# Reshaping a minibinder against a bacterial Pleckstrin homology domain

Our target was a bacterial Pleckstrin homology domain-containing protein from Rhodoluna: MAQIELTQTHMLIKLTRGEKIFGLHGDFKIPAALIRGAEVADKDVWKTFGLRLPGTSIPTLLAYGSYLRFGKTGGWTFALWRSNQPAITLTLATSATQRYKRLVISTDNAQALADEINDALVAC

We started from this 65-residue minibinder: DYIYVDKDGNMYGYDYDITFTFISQDGNTWKFTFTKDGKTYLATFKEVDEDDDYYYVKVEIKQIN

The site ran along two target loops, Gly50 to Pro54 and Phe70 to Thr73, together with the strand residues Leu68, Arg69 and Trp76. The binder met it with side chains from several strands and with a loop that lay alongside the target's Arg52.

Every structure and binding outcome here came from computation, and none was measured. At each step, one mutation was made in the parent, meaning the best design up to that point.

## 1. W30Y

With W30Y, affinity for the target was predicted to stay put. The binder's Trp30, on strand 4, had packed against the target's Leu68 and Phe70, and tyrosine did the same. Elsewhere, the binder's Glu47 picked up a hydrogen bond to the backbone of the target's Gly71. A smaller aromatic ring apparently covered this hydrophobic patch well enough, but it brought no advantage, so we kept the starting design.

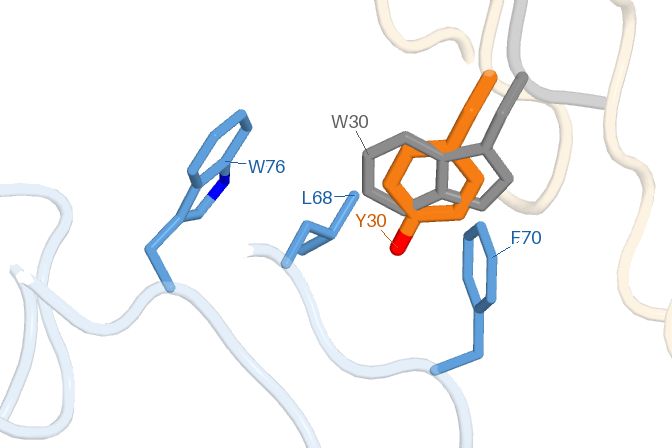
W30Y beside the target's Leu68, Phe70 and Trp76, with the old side chain in gray, the new one in orange and target residues in blue. These views use one predicted model apiece and draw its polar contacts as dashes; only those that persist from model to model count as bonds in the text.

## 2. Y16D

Introducing Y16D into the binder raised its predicted affinity. This loop position only grazed the target's Arg52, both before and after. The one new contact was some distance away, between the binder's Trp30 and the target's Trp76. An acid near an arginine may be electrostatically helpful, but no salt bridge appeared, and the local contacts left the gain unexplained. Y16D went into the parent.

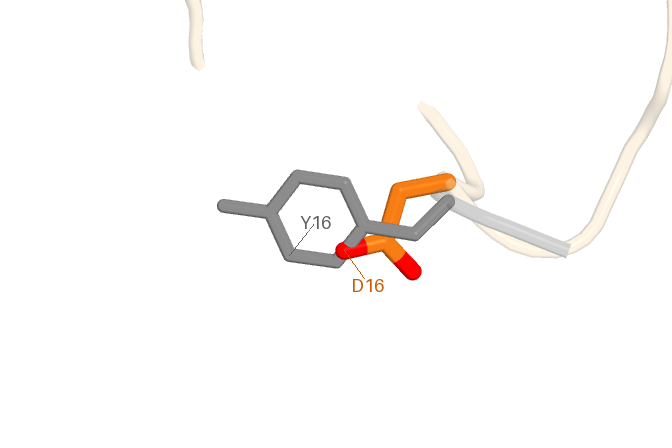
Y16D in close-up, with no target residue near enough to be drawn.

## 3. M11F

Next came M11F, which left modelled affinity far below the parent's. The binder's Met11, on strand 2, had nestled among the target's Gly50, Leu51, Arg69 and Phe70, bridging the two loops. With phenylalanine, the complex could no longer be modelled reliably. Both residues are hydrophobic, but methionine can bend around its neighbors, and a rigid ring probably could not fit the same space. Met11 stayed.

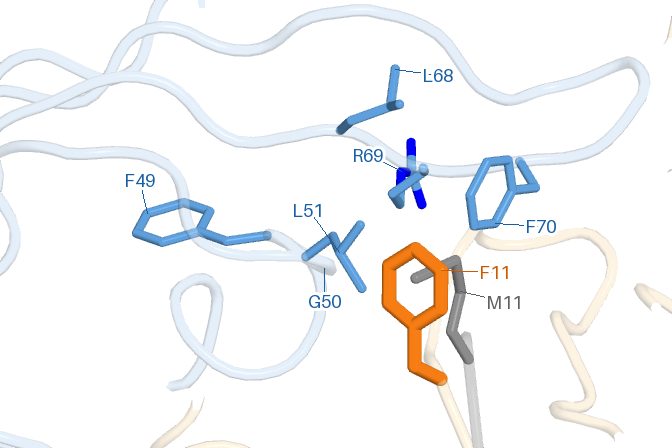
M11F laid onto the parent's pose, among the target's Phe49, Gly50, Leu51, Leu68, Arg69 and Phe70.

## 4. F20P

It seemed from the prediction that F20P was highly unfavorable to binding. Phe20, in the binder's loop, had done two jobs: its ring rested on the target's Leu51, and its backbone hydrogen-bonded to the backbone of the target's Arg52. The proline variant found no dependable binding position. Proline has no amide hydrogen, restricts the backbone and offers little in place of the ring, so it may have undermined both jobs at once. We kept the parent.

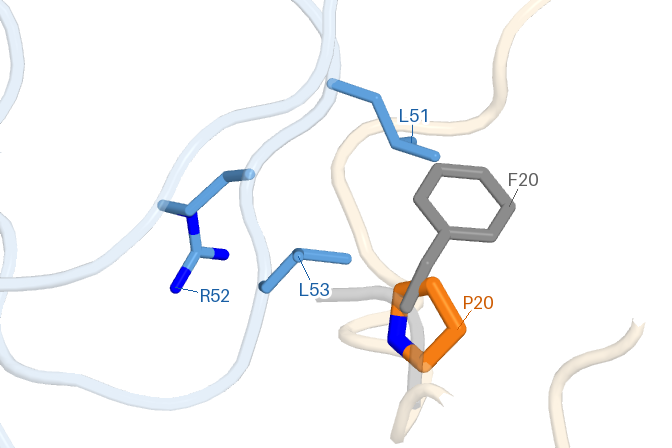
F20P next to the target's Leu51, Arg52 and Leu53.

## 5. G9F

In the case of G9F, affinity was expected to fall sharply. In this parent, the binder's Gly9, on strand 2, only brushed the target's Arg69 and Thr73. With phenylalanine there, the placement of the binder became uncertain. A lightly touching position can look like spare room, but glycine also allows a close approach and backbone angles that other residues resist. The ring may have interfered with either, and Gly9 remained.

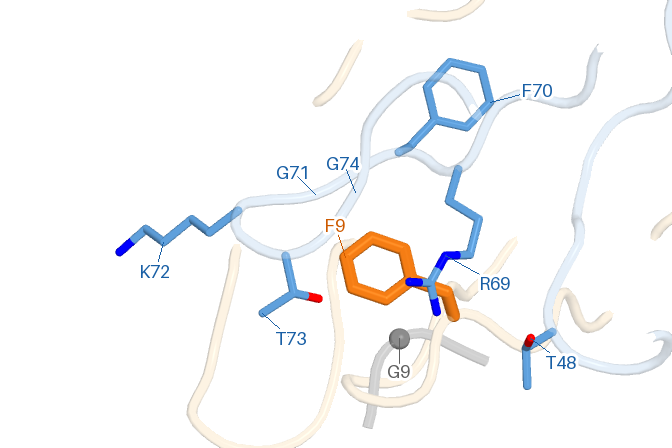
G9F laid onto the parent's pose, with the target's Thr48 and the stretch from Arg69 to Gly74.

## 6. F20Y

Introducing F20Y increased the binder's computed affinity. Like the phenylalanine before it, Tyr20 packed on the target's Leu51 and made the backbone hydrogen bond with Arg52. It thus preserved what proline had put at risk. The added hydroxyl had no evident target partner, so the contacts did not account for the improvement. The parent now carried Y16D and F20Y.

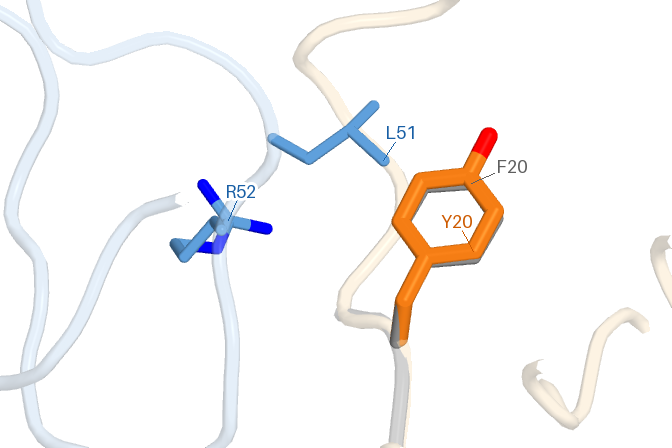
F20Y beside the target's Leu51 and Arg52.

## 7. V57W

Then came V57W, and relative to the parent, predicted affinity was lowered. The binder's Val57, on strand 6, had packed on the target's Phe70. Tryptophan did too, but the contacts around it shifted.

The binder's Phe32 now reached Phe70, and its Asp6 gained a backbone hydrogen bond with the target's Thr73. Meanwhile, the binder's Val5 lost Phe70, its Tyr55 lost the target's Gly71, and its Glu50 lost a salt bridge to the target's Lys72. The larger side chain probably crowded a closely fitted patch, and we stayed with valine.

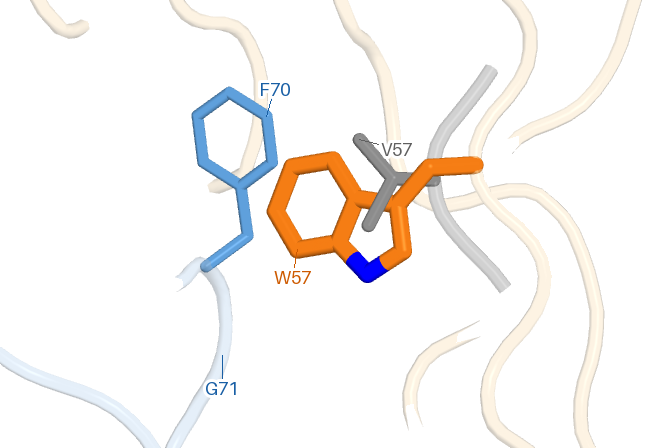
V57W against the target's Phe70 and Gly71.

## 8. Y55E

In the model, Y55E appeared favorable to binding. The binder's Tyr55, also on strand 6, had lain against the target's Gly71 and Lys72. Glutamate kept that packing and added a hydrogen bond to the backbone of Lys72. Loops often leave backbone groups exposed, and a flexible polar side chain able to reach one was a plausible source of the gain. Y55E joined Y16D and F20Y in the parent.

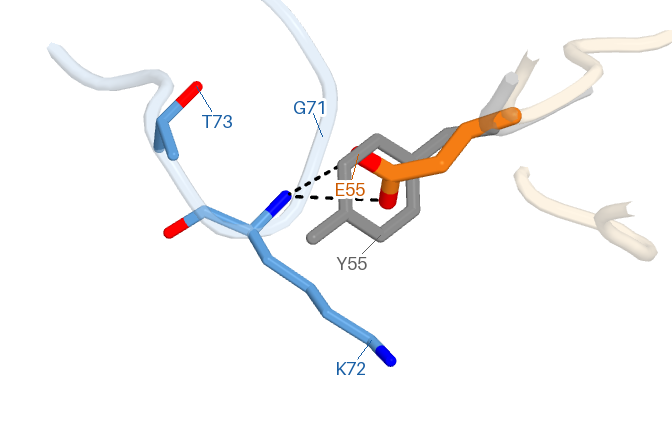
Y55E alongside the target's Gly71, Lys72 and Thr73.

## 9. F45D

With F45D, affinity was predicted to drop steeply. The binder's Phe45, on strand 5, had packed on both Leu51 and Phe70 of the target, and the aspartate variant yielded no trustworthy complex. The mutation removed a broad nonpolar surface and put a charge between two hydrophobic side chains, where giving up its water would likely be costly. Phe45 was retained.

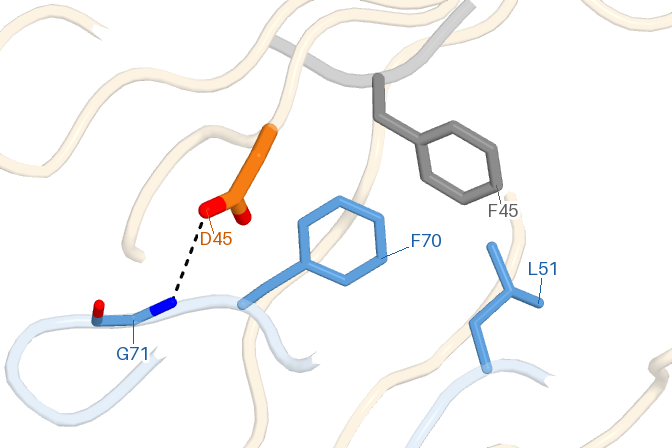
F45D near the target's Leu51, Phe70 and Gly71.

## 10. D16E

Introducing D16E kept the predicted affinity about where it was. In this parent, the binder's Asp16 made a backbone hydrogen bond with the target's Arg52, whereas glutamate only skimmed that residue. That bond therefore seemed to matter little. Since the two acids performed alike, any benefit at this position may have come from negative charge or simply from removing the tyrosine. We kept Asp16.

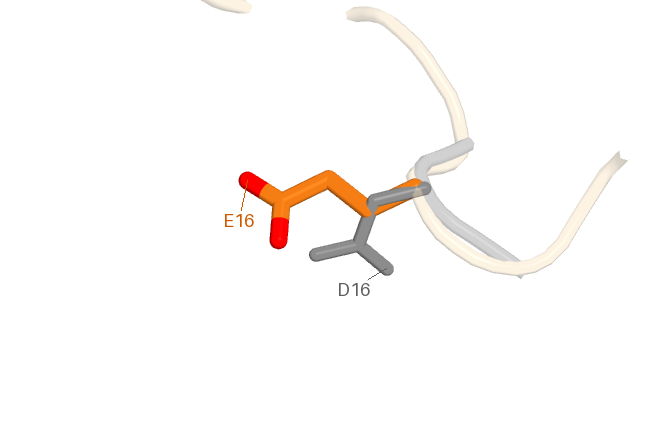
D16E in close-up, where no target residue lies near enough to appear.

## 11. G9Y

We came to G9Y, whose computed affinity was far lower than the parent's. By this stage, the binder's Gly9 made a backbone hydrogen bond with the target's Arg69. Tyrosine kept it and added packing on the target's Thr73, but the binder's Tyr14 lost its hydrogen bond to the backbone of the target's Gly50. Taken with G9F, this suggested that a bulky ring here disturbed how the binder sat, even when it found something to touch. The glycine stayed.

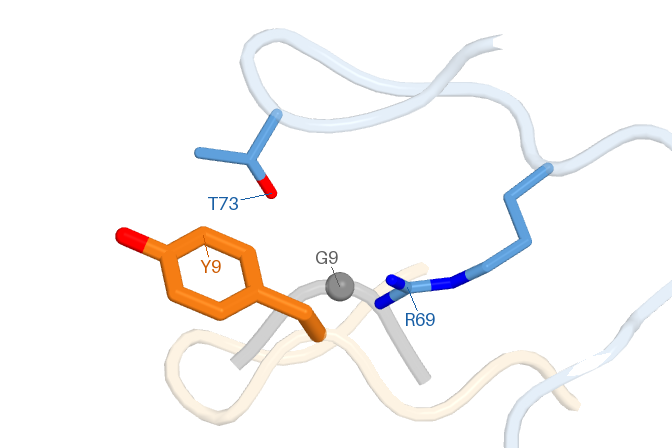
G9Y beside the target's Arg69 and Thr73.

## 12. F22Y

It seemed that F22Y was inconsequential for predicted binding. The binder's Phe22, on strand 3, had packed on the target's Trp76, and tyrosine preserved that aromatic contact. Presumably the ring did the work, while the hydroxyl had room but nothing to contribute. The parent was unchanged.

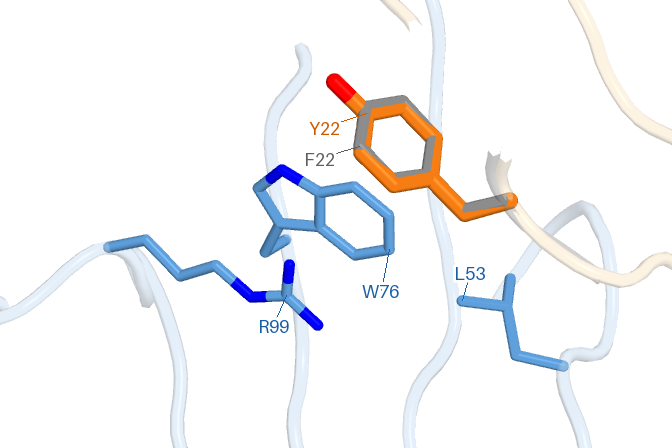
F22Y with the target's Leu53, Trp76 and Arg99.

## 13. E50A

In the case of E50A, affinity was expected to hold roughly steady. The binder's Glu50, on strand 5, had formed a salt bridge with the target's Lys72, and alanine made no lasting contact with the target. Exposed charges are well solvated, so pairing them often buys little, which may have been the case here. It also suggested that losing this bridge had not been the main trouble with V57W. We kept Glu50.

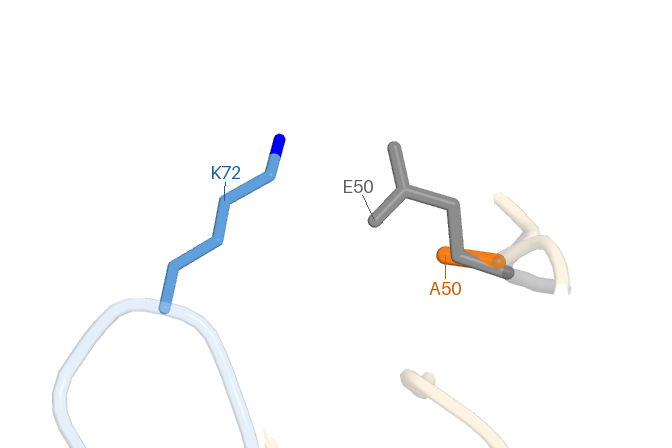
E50A opposite the target's Lys72.

## 14. W30N

Introducing W30N lowered the binder's modelled affinity. The parent's Trp30 spanned the target's Leu68, Phe70 and Trp76, while asparagine reached only Phe70. Tyrosine had been tolerated here earlier, so tryptophan itself did not seem essential. More likely, the patch needed a broad aromatic face, which a short polar side chain could not supply. Trp30 remained.

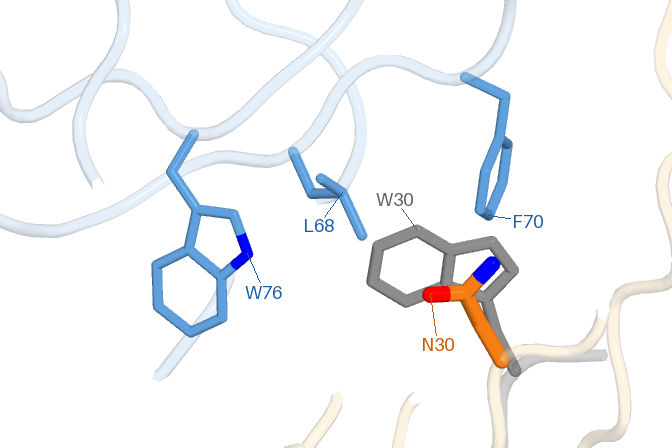
W30N facing the target's Leu68, Phe70 and Trp76.

## 15. V57M

Next was V57M, and predicted affinity fell relative to the parent. Methionine packed on the target's Phe70, as valine had. The binder's Phe32 gained contact with that ring, and its Ile3 lost it. As with tryptophan, a larger residue reshuffled the packing around Phe70. Flexibility was apparently no remedy, and compact, branched valine, which also suits a strand, probably fitted better. We kept it.

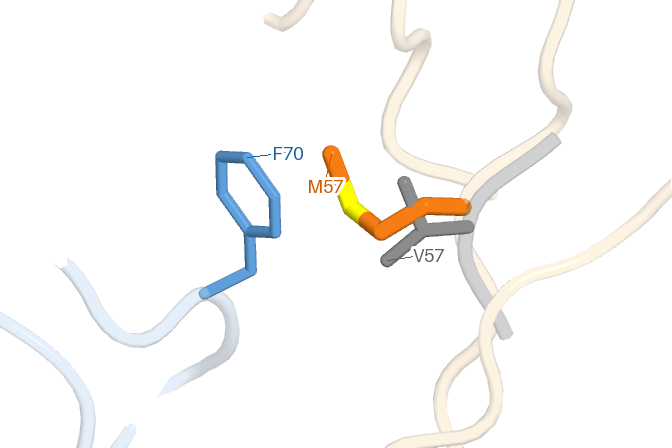
V57M against the target's Phe70.

## 16. E55Q

In the prediction, E55Q appeared to make little difference to binding. The binder's Gln55 reproduced the contacts of Glu55, packing on the target's Gly71 and Lys72 and hydrogen-bonding to the Lys72 backbone. This comparison removed the charge while keeping nearly the same shape. It suggested that reach and hydrogen bonding, more than attraction to the lysine, lay behind the earlier gain. Glu55 stayed.

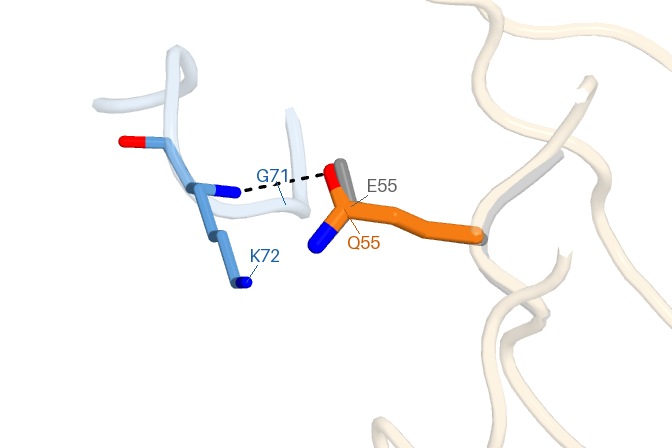
E55Q alongside the target's Gly71 and Lys72.

## 17. M11F

With M11F, now tried in the updated parent, affinity was predicted to fall drastically. Here the binder's Met11 packed on the target's Gly50, Arg69 and Phe70, and once again phenylalanine left no credible model of the complex. The mutations adopted since step 3 had apparently made no room for a ring, and Met11 was retained.

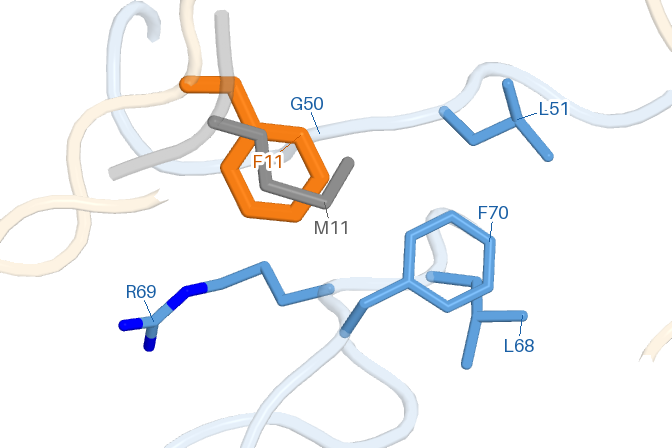
M11F among the target's Gly50, Leu51, Leu68, Arg69 and Phe70.

## The resulting design

The best design overall carried Y16D, F20Y and Y55E: DYIYVDKDGNMYGYDDDITYTFISQDGNTWKFTFTKDGKTYLATFKEVDEDDDYEYVKVEIKQIN

Its interface was modelled with confidence, and it was predicted to bind far better than the starting design.

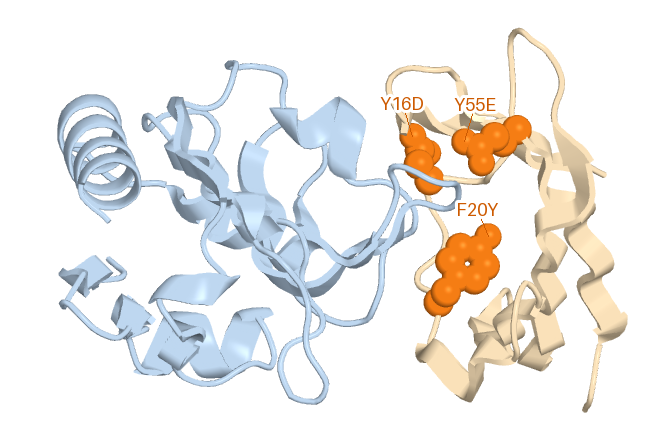
The whole final complex, with the target in pale blue, the binder in pale orange and the side chains that differ from the start as orange spheres.

## What this target wanted

The predictions favored a closely fitted hydrophobic surface over the target's Leu51, Leu68, Phe70 and Trp76. On the binder, that meant flexible Met11, compact Val57, aromatic Phe45, and an aromatic ring at positions 22 and 30, where tyrosine also served. The binder's Ile3, Val5, Tyr14 and Phe32 contributed packing too, though they were never varied.

Around that center, the predictions favored glycine at binder position 9, an acid at 16, and tyrosine at 20, with its ring on the target's Leu51 and its backbone paired with Arg52. At binder position 55, they favored glutamate or glutamine reaching the backbone of the target's Lys72, while the salt bridge from the binder's Glu50 appeared dispensable.

The changes to avoid, by these predictions, were bulky rings at binder positions 9 and 11, larger side chains at 57, proline at 20, and short polar or charged residues in place of the rings at 30 and 45.